User: A tryptophan on a loop stands out at this site on a tetratricopeptide repeat protein from Prevotellaceae. How does the starting minibinder meet it?

The target sequence, possibly one domain of the protein: MFRNLLYILLISVLPACAWQPEKQHNDSEQLGKAIEYFQSEKYHEAMIIFRQLDKTYRLNPRFKAYLGVCFYYEWDYEKAAAHLDESIPQLRSFAPHERSFYYYADAESHFNLKQYAEAIPLYEMMLTVCYPNERAEALFKLGLCYAFTNKWNNSYDYLTSSLAYYETFDNSRQKARISQIKNMIGGCMQHLDLENDTINGTNIFNIYTR

The starting binder, 73 residues long: MTKKELAEKLASKFKDEAKLLEYLSGKIPIVIVNLDGEDYETTAIIEKVDDPDYRLKIQFMDDGTIKVSVKEA

Modelled complex:
């Protein structure tokens, strides 16, 4: 996914800066420098340029999204989520796979803030536009988010889907994750059995409060 | 404060997630806190402590551990 971000950044901004007077030519050079900084993991340096470009090209939401991605790589998940939450609604006309990365980075930012309910719709949006070989991880994260918010049926469904995609696309490379997900599916089934016992009058509260 | 003490304090932020993963997996997860490139293992479930001085990256590892990587804000 990191290499896809580099391609998305390069492709996304070149037309916005090309074929303009001398000011636009300088902004294209600055953009190239910011991309170089980003590729070298110099996110603060890249952000200085992206912040200026965001001010200059206010109708282009990409530069605010780029700032959010820089904050995401800096583990500043509060600022990442703030920038990406603002910019994502303005990206609907953008290429589907470019949007999938912004949904991923925003969802991951909320996830690291333990904002699982906020992350859920973003991972779900990612699934509508990502490549099939990218689905397994997003589905796994959704399984976790729903478990952490006590939505056990949804957790079971997403973990089951995640397992199917890992087995299809990554079976030899993800044996440990596949085994982990199988155990988690079993845990979801046990929890759902306990909820059925509570519905039928069995008090399971004493099991959890010990 | 030692790095080990800091690692234990930071791991406590994920107590509820560790308990839920224990329930789902049937095993008490090891919380690994990465400070300055060094890994610190904890198995203790500690009271939650908020600490705004740190940016925390959480990874739910495929071996069942919770890895917490730390940067200063």
């Amino acid at each position: 996914m990191f290499r896809n971000l580099l391609y998305i950044l390069l492709i996304s901004v070149l037309p916005a800066c090309a074929w303009q007077p001398e000011k636009q030519h300088n902004d294209s050079e600055q953009l190239g420098k910011a991309i170089e900084y980003f590729q070298s993991e110099k996110y603060h340096e890249a952000m200085i340029i992206f912040r200026q470009l965001d001010k200059t090209y206010r109708l282009n939401p990409r530069f605010k999204a780029y700032l959010g991605v820089c904050f995401y790589y800096e583990w500043d998940y509060e600022k990442a989520a703030a920038h990406l939450d603002e910019s994502i609604p303005q990206l609907r006309s953008f290429a589907p796979h470019e949007r999938s990365f912004y949904y991923y980075a925003d969802a991951e930012s909320h996830f690291n803030l333990k904002q699982y309910a906020e992350a859920i719709p973003l991972y779900e949006m990612m699934l509508t536009v990502c490549y099939p070989n990218e689905r397994a991880e997003a589905l796994f994260k959704l399984g976790l988010c729903y478990a952490f918010t006590n939505k056990w049926n949804n957790s079971y469904d997403y973990l089951t889907s995640s397992l199917a995609y890992y087995e299809t696309f990554d079976n030899s490379r993800q044996k440990a994750r596949i085994s982990q997900i199988k155990n988690m599916i079993g845990g979801c089934m046990q929890h759902l059995d306990l909820e059925n016992d509570t519905i039928n009058g069995t008090n399971i509260f004493n099991i959890y409060t010990r | 404060m030692t790095k080990k003490e800091l690692a234990e304090k930071l791991a406590s932020k994920f107590k509820d997630e560790a308990k839920l993963l224990e329930y789902l997996s049937g095993k008490i997860p090891i919380v690994i806190v990465n400070l300055d490139g060094e890994d610190y293992e904890t198995t203790a479930i500690i009271e939650k402590v908020d600490d705004p001085d740190y940016r925390l990256k959480i990874q739910f590892m495929d071996d069942g551990t919770i890895k917490v990587s730390v940067k200063e804000a």

Expert: The structures and binding effects described here are predicted, not measured. That tryptophan is the target's Trp75, and the binder's third and fourth strands lie against it. The third strand continues past target Phe111 and Leu144, while the binder's first helix runs from target Lys114 across Phe148 to Trp152.

User: The first trial swaps leucine 20 to phenylalanine in that helix. What happens?

Expert: The swap is predicted to be damaging. Binder Leu20 rests against target Ala147, Phe148 and Trp152. A rigid ring may be too bulky there, though the variant has no reliable pose to show it.

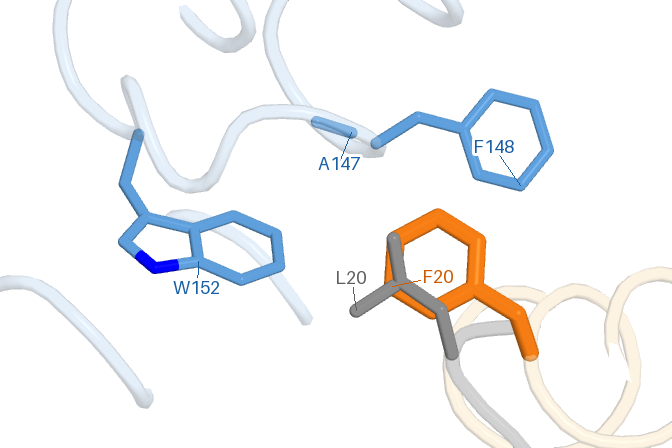
Leucine 20 to phenylalanine, with the old side chain gray, the new one orange, and target Ala147, Phe148 and Trp152 blue. Here and below, any dashes link polar atoms that lie close in one sampled model; the text goes by what most predictions agree on, which may be fewer bonds.

User: What about leucine 24 to asparagine with lysine 71 to valine?

Expert: Expect a weaker binder, with an uncertain placement. Binder Leu24 covers target Trp152, Met184, Gly187 and Cys188, a largely nonpolar patch that probably suits an amide poorly. On the fourth strand, valine cannot replace Lys71's salt bridge to target Glu74. Either swap could be responsible.

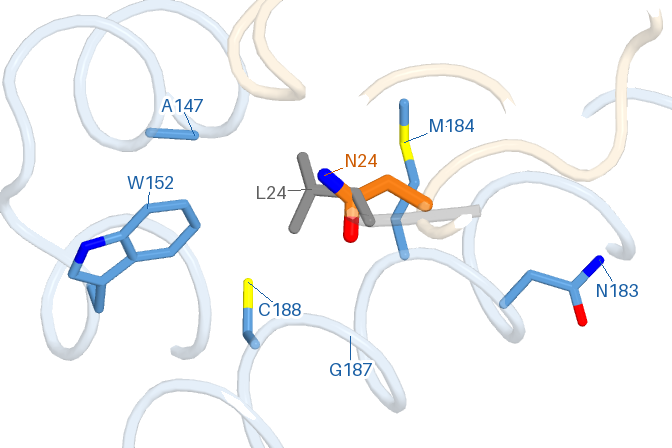
Leucine 24 to asparagine, laid onto the earlier pose near target Trp152, Met184, Gly187 and Cys188.

User: And isoleucine 46 to phenylalanine, in a binder loop?

Expert: This trial is predicted to be deleterious. Ile46 has no lasting contact with the target and the variant cannot be placed with confidence, so contacts offer no explanation.

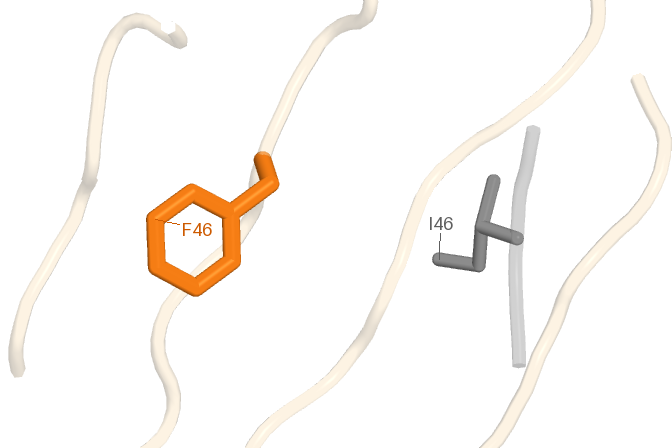
Isoleucine 46 to phenylalanine, laid onto the earlier pose, with no target residue close enough to draw.

User: How does tyrosine 23 to proline fare?

Expert: It is expected to give a weaker binder. Binder Tyr23 leans on target His191. Proline removes that ring and a backbone hydrogen-bond donor, so it may distort the first helix, but the resulting pose is unresolved.

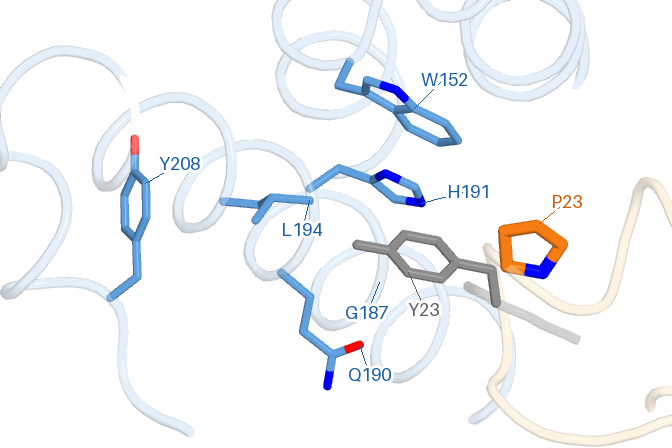
Tyrosine 23 to proline, near target Trp152, Gly187 and His191.

User: What about tyrosine 23 to isoleucine with glutamate 47 to aspartate?

Expert: The pair is predicted to be advantageous and becomes the running best. Binder position 23 moves its contact from target His191 to Trp152, whose ring plausibly suits a nonpolar branched side chain. Loop position 47 has no stable target contact before or after. Binder Arg55 also gains a salt bridge to target Glu74, while Leu24 leaves target Gly187. Neither swap can be credited alone.

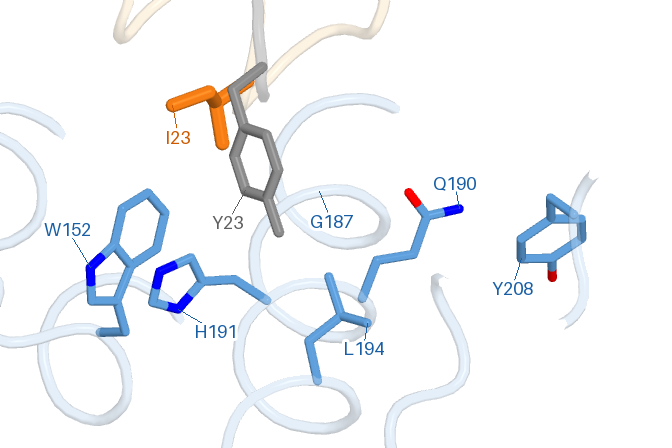
Tyrosine 23 to isoleucine, near target Trp152, Gly187 and His191.

User: How about leucine 21 to valine with aspartate 62 to asparagine?

Expert: Against the new running best, they are predicted to be damaging. Binder Leu21 only grazes target Met184, and valine loses that touch. In a binder loop, Asp62 lies against target Ala176 and Arg177. Asparagine leaves Ala176 and forms hydrogen bonds to target Gln174 and Arg177, while binder Glu17 stops packing against target Tyr116. Losing a negative charge beside arginine may outweigh the new bonds, though the swaps are not separated.

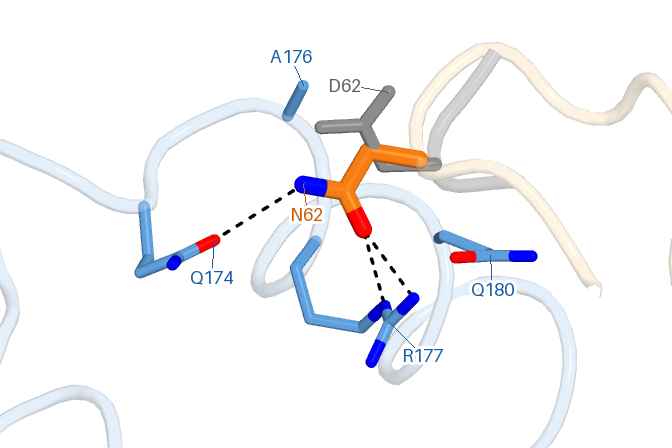
Aspartate 62 to asparagine, near target Gln174, Ala176, Arg177 and Gln180.

User: And phenylalanine 14 to serine with lysine 15 to proline?

Expert: A weaker binder is expected. Binder Phe14 lies against target Lys114 and serine does not; position 15 stays clear of the target. The pose shifts, perhaps because proline disturbs the helix. Binder Lys19 gains contacts with target Phe148 and Asn150, and Ile23 with Ala147. However, binder Lys13 loses its backbone hydrogen bond to Lys114, and Glu17 loses its packing there and its hydrogen bond to target Tyr116.

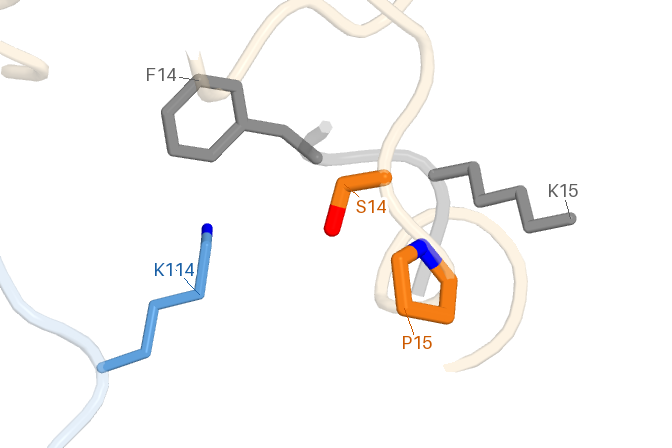
Phenylalanine 14 to serine and lysine 15 to proline, near target Lys114.

User: What do lysine 13 to histidine and phenylalanine 60 to arginine do?

Expert: They are predicted to be strongly deleterious, and no dependable pose emerges. On the third strand, binder Phe60 nestles against target Phe111, Leu144 and Phe148, with a backbone hydrogen bond to Arg177. Burying a charge among those nonpolar groups is the likelier problem, since Lys13 bonds through backbone, but histidine may contribute.

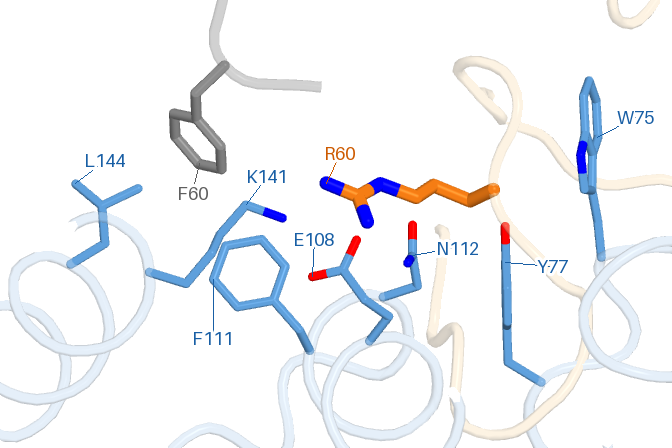
Phenylalanine 60 to arginine, laid onto the earlier pose near target Phe111, Asn112 and Leu144.

User: What does isoleucine 46 to phenylalanine do on the present running best?

Expert: Here it is predicted to be beneficial, and it is carried forward. Neither side chain holds a contact with the target, so the interface does not explain the reversal. The binder now has Ile23 and neighbouring Asp47, which may change how the loop accommodates a ring.

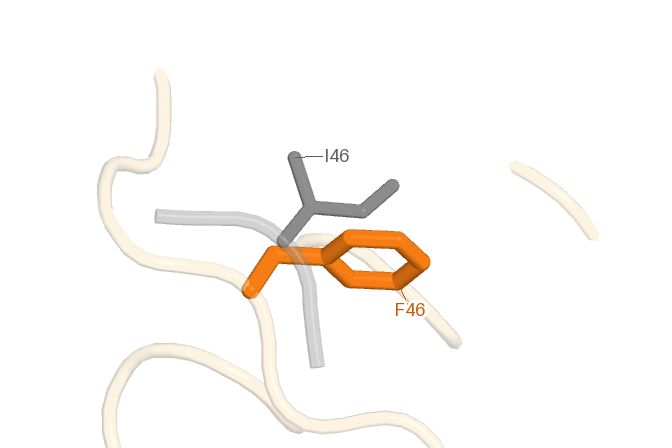
Isoleucine 46 to phenylalanine, with no target residue near enough to show.

User: And lysine 13 to arginine?

Expert: That swap is predicted to be damaging. The charge and the backbone hydrogen bond to target Lys114 both remain, but binder Leu20 loses touch with target Ala147. The helix may sit a little differently, though the contacts say little about why.

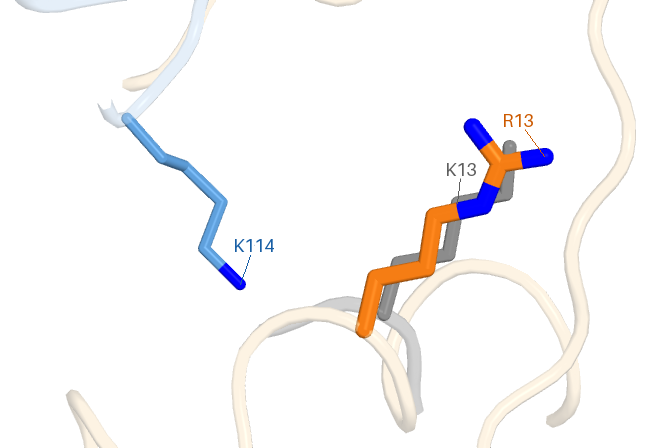
Lysine 13 to arginine, beside target Lys114.

User: How do aspartate 62 to histidine and glycine 64 to leucine fare?

Expert: The variant is expected to be a much weaker binder, and its pose is in doubt. Histidine, like asparagine earlier, removes the acid beside target Arg177. Binder Gly64, on the fourth strand, just brushes target Gln180, and leucine could crowd that spot or strain the backbone.

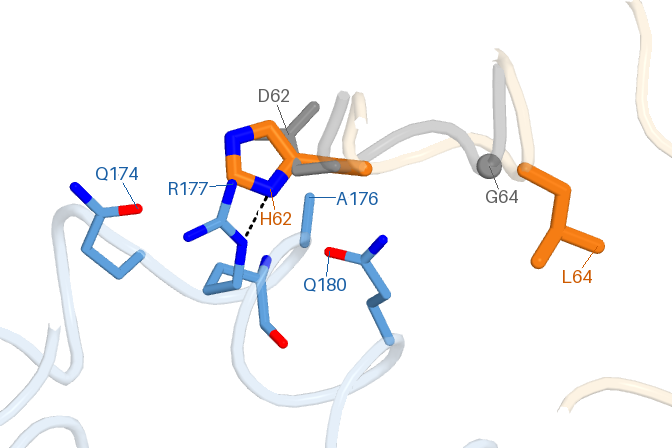
Aspartate 62 to histidine and glycine 64 to leucine, near target Ala176, Arg177 and Gln180.

User: What about glutamate 17 to glutamine with serine 69 to glutamate?

Expert: Together they are predicted to be highly damaging. Binder Glu17 forms a salt bridge with target Lys114, hydrogen-bonds to Tyr116 and touches Phe148; neutral glutamine cannot keep the bridge. Binder Ser69 sits against target Trp75, where a longer, charged group may fit badly. Without a trustworthy pose, both explanations are tentative.

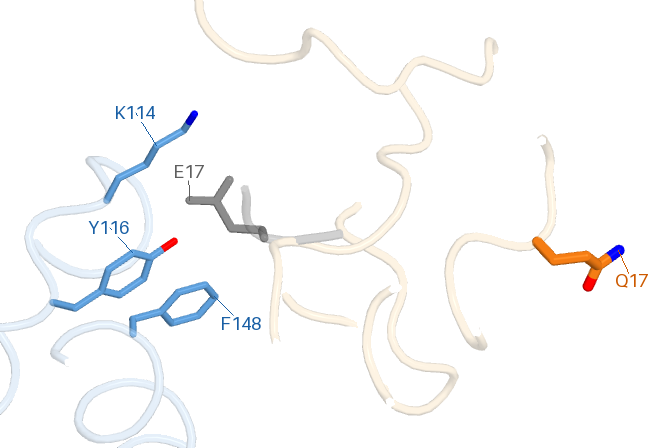
Glutamate 17 to glutamine, laid onto the earlier pose near target Lys114, Tyr116 and Phe148.

User: And leucine 20 to glutamate with leucine 24 to tryptophan?

Expert: A far weaker binder is expected, with no clear placement. Both binder leucines touch target Trp152. Glutamate brings a short acidic chain to an aromatic surface, while tryptophan may overfill the space beside target Met184. Their effects cannot be told apart.

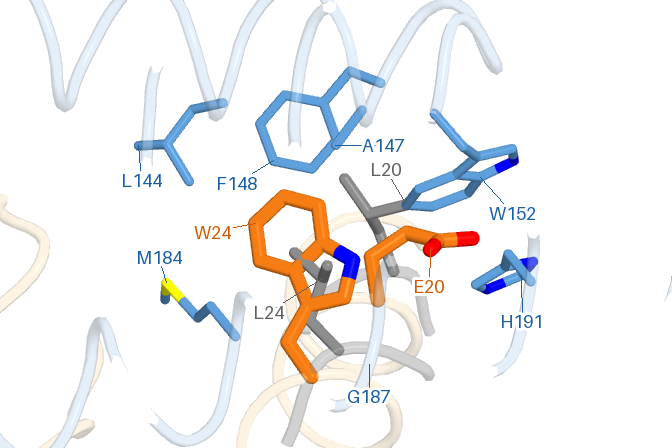
Leucine 20 to glutamate and leucine 24 to tryptophan, near target Phe148, Trp152 and Met184.

User: How about phenylalanine 60 to leucine with serine 69 to leucine?

Expert: The prediction is strongly deleterious, and the pose is unreliable. At binder position 60, leucine stays nonpolar but offers less surface to target Phe111, Leu144 and Phe148. At 69 it adds bulk against target Trp75, as glutamate does. Either could spoil the fit.

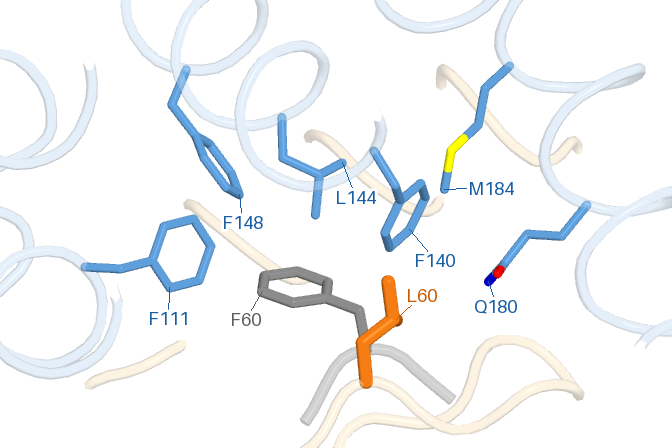
Phenylalanine 60 to leucine, near target Phe111, Leu144 and Phe148.

User: What happens with leucine 20 to lysine and alanine 44 to proline?

Expert: This pair is predicted to be highly advantageous and becomes the running best. Binder Lys20 keeps leucine's contacts with target Phe148 and Trp152, gives up Ala147, and adds a hydrogen bond to target Asn150. Its flexible carbon chain can plausibly lie along the rings while its amine reaches a polar partner. Binder Glu17 stops packing against target Lys114 but retains the salt bridge. Position 44 stays off the target, yet proline might stiffen its loop, so the credit cannot be assigned to lysine alone.

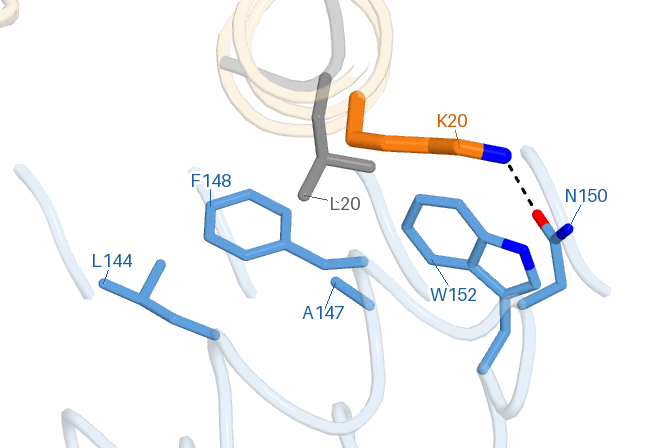
Leucine 20 to lysine, near target Phe148, Asn150 and Trp152.

User: And arginine 55 to valine with phenylalanine 60 to methionine?

Expert: These are predicted to be severely damaging, leaving no convincing pose. On the third strand, binder Arg55 lies against target Trp75, forms a salt bridge with Asp76 and hydrogen-bonds to the Glu74 backbone. Valine's side chain can make neither bond, and methionine may fill the space around position 60 less well than a ring.

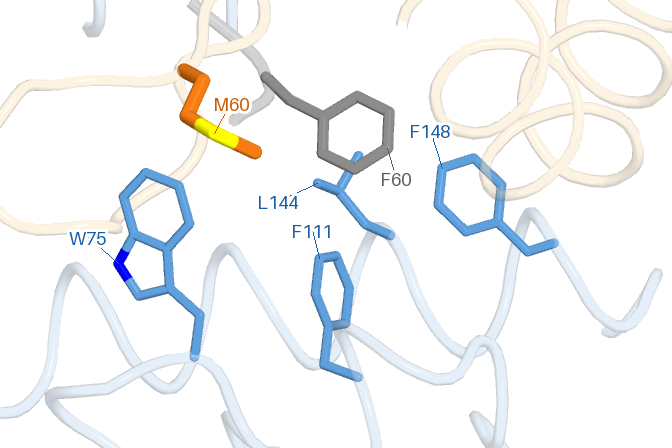
Phenylalanine 60 to methionine, laid onto the earlier pose near target Phe111, Leu144 and Phe148.

User: What about leucine 24 to phenylalanine with arginine 55 to glutamate?

Expert: Expect a much weaker binder whose position is uncertain. Glutamate at binder position 55 would face the like charges of target Glu74 and Asp76. Phenylalanine may also be too large for Leu24's place against target Trp152 and Met184.

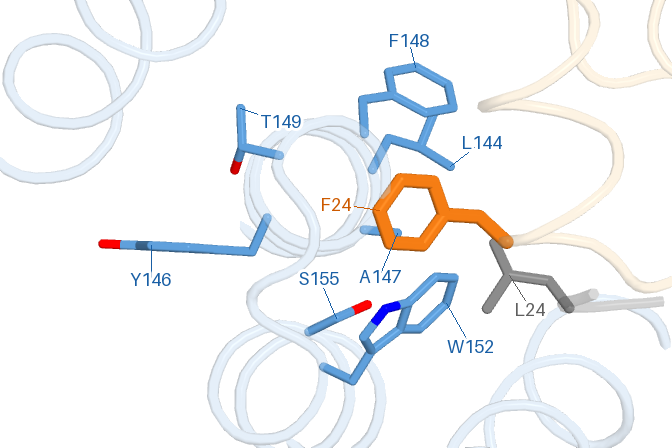
Leucine 24 to phenylalanine, laid onto the earlier pose near target Ala147, Phe148 and Trp152.

User: And glutamate 17 to aspartate?

Expert: The swap is predicted to be strongly deleterious. Aspartate keeps the salt bridge to target Lys114 and the hydrogen bond to Tyr116, but no longer reaches Phe148. Binder Ile58 also loses target Phe111, while Leu24 gains Ala147. The shorter chain may pull the binder out of its fit, suggesting that length matters as well as charge.

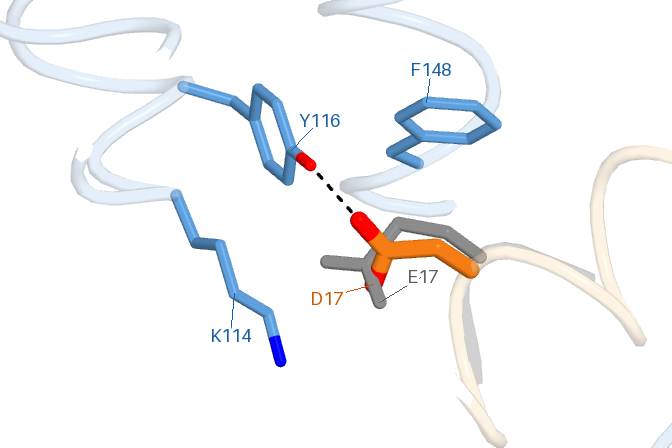
Glutamate 17 to aspartate, near target Lys114, Tyr116 and Phe148.

User: Which design comes out best overall?

Expert: It combines leucine 20 to lysine, tyrosine 23 to isoleucine, alanine 44 to proline, isoleucine 46 to phenylalanine and glutamate 47 to aspartate. It is expected to be a much stronger binder than the start, with a confidently modelled interface.

Its sequence: MTKKELAEKLASKFKDEAKKLEILSGKIPIVIVNLDGEDYETTPIFDKVDDPDYRLKIQFMDDGTIKVSVKEA

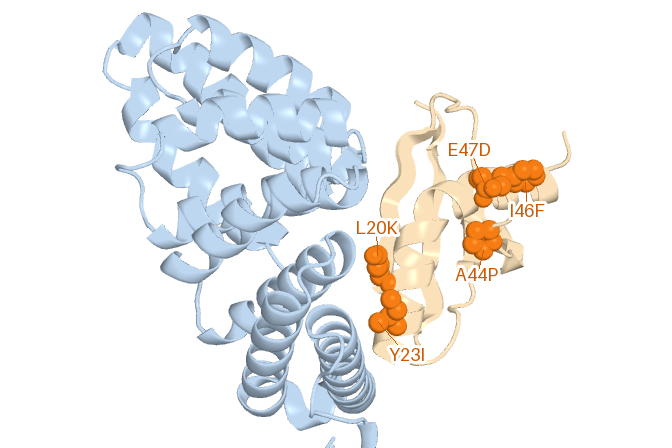
The whole final complex, with the target pale blue, the binder pale orange and the changed side chains as orange spheres.

User: What does this target want from a binder?

Expert: Along the binder's first helix, the predictions favor Phe14 against target Lys114, and a full-length glutamate at 17 spanning Lys114, Tyr116 and Phe148. They favor a long, flexible hydrogen-bond donor at 20 reaching target Asn150, and medium-sized nonpolar side chains at 23 and 24 against Trp152.

On the strands and adjoining loop, they favor binder Arg55 beside target Asp76, a small residue at 69 against Trp75, an aromatic ring at 60 among Phe111, Leu144 and Phe148, and an acid at 62 near Arg177. Binder Ile58, Phe60 and Met61 add backbone hydrogen bonds to target Asn112, Arg177 and Gln180.

They disfavor prolines in the first helix, arginine at 13, bulky rings at 20 or 24, a shortened acid at 17, and losing the charge at 17, 55 or 62. Many of these preferences rest on paired swaps and uncertain poses, and position 46 shows that a swap's predicted effect can depend on the rest of the binder.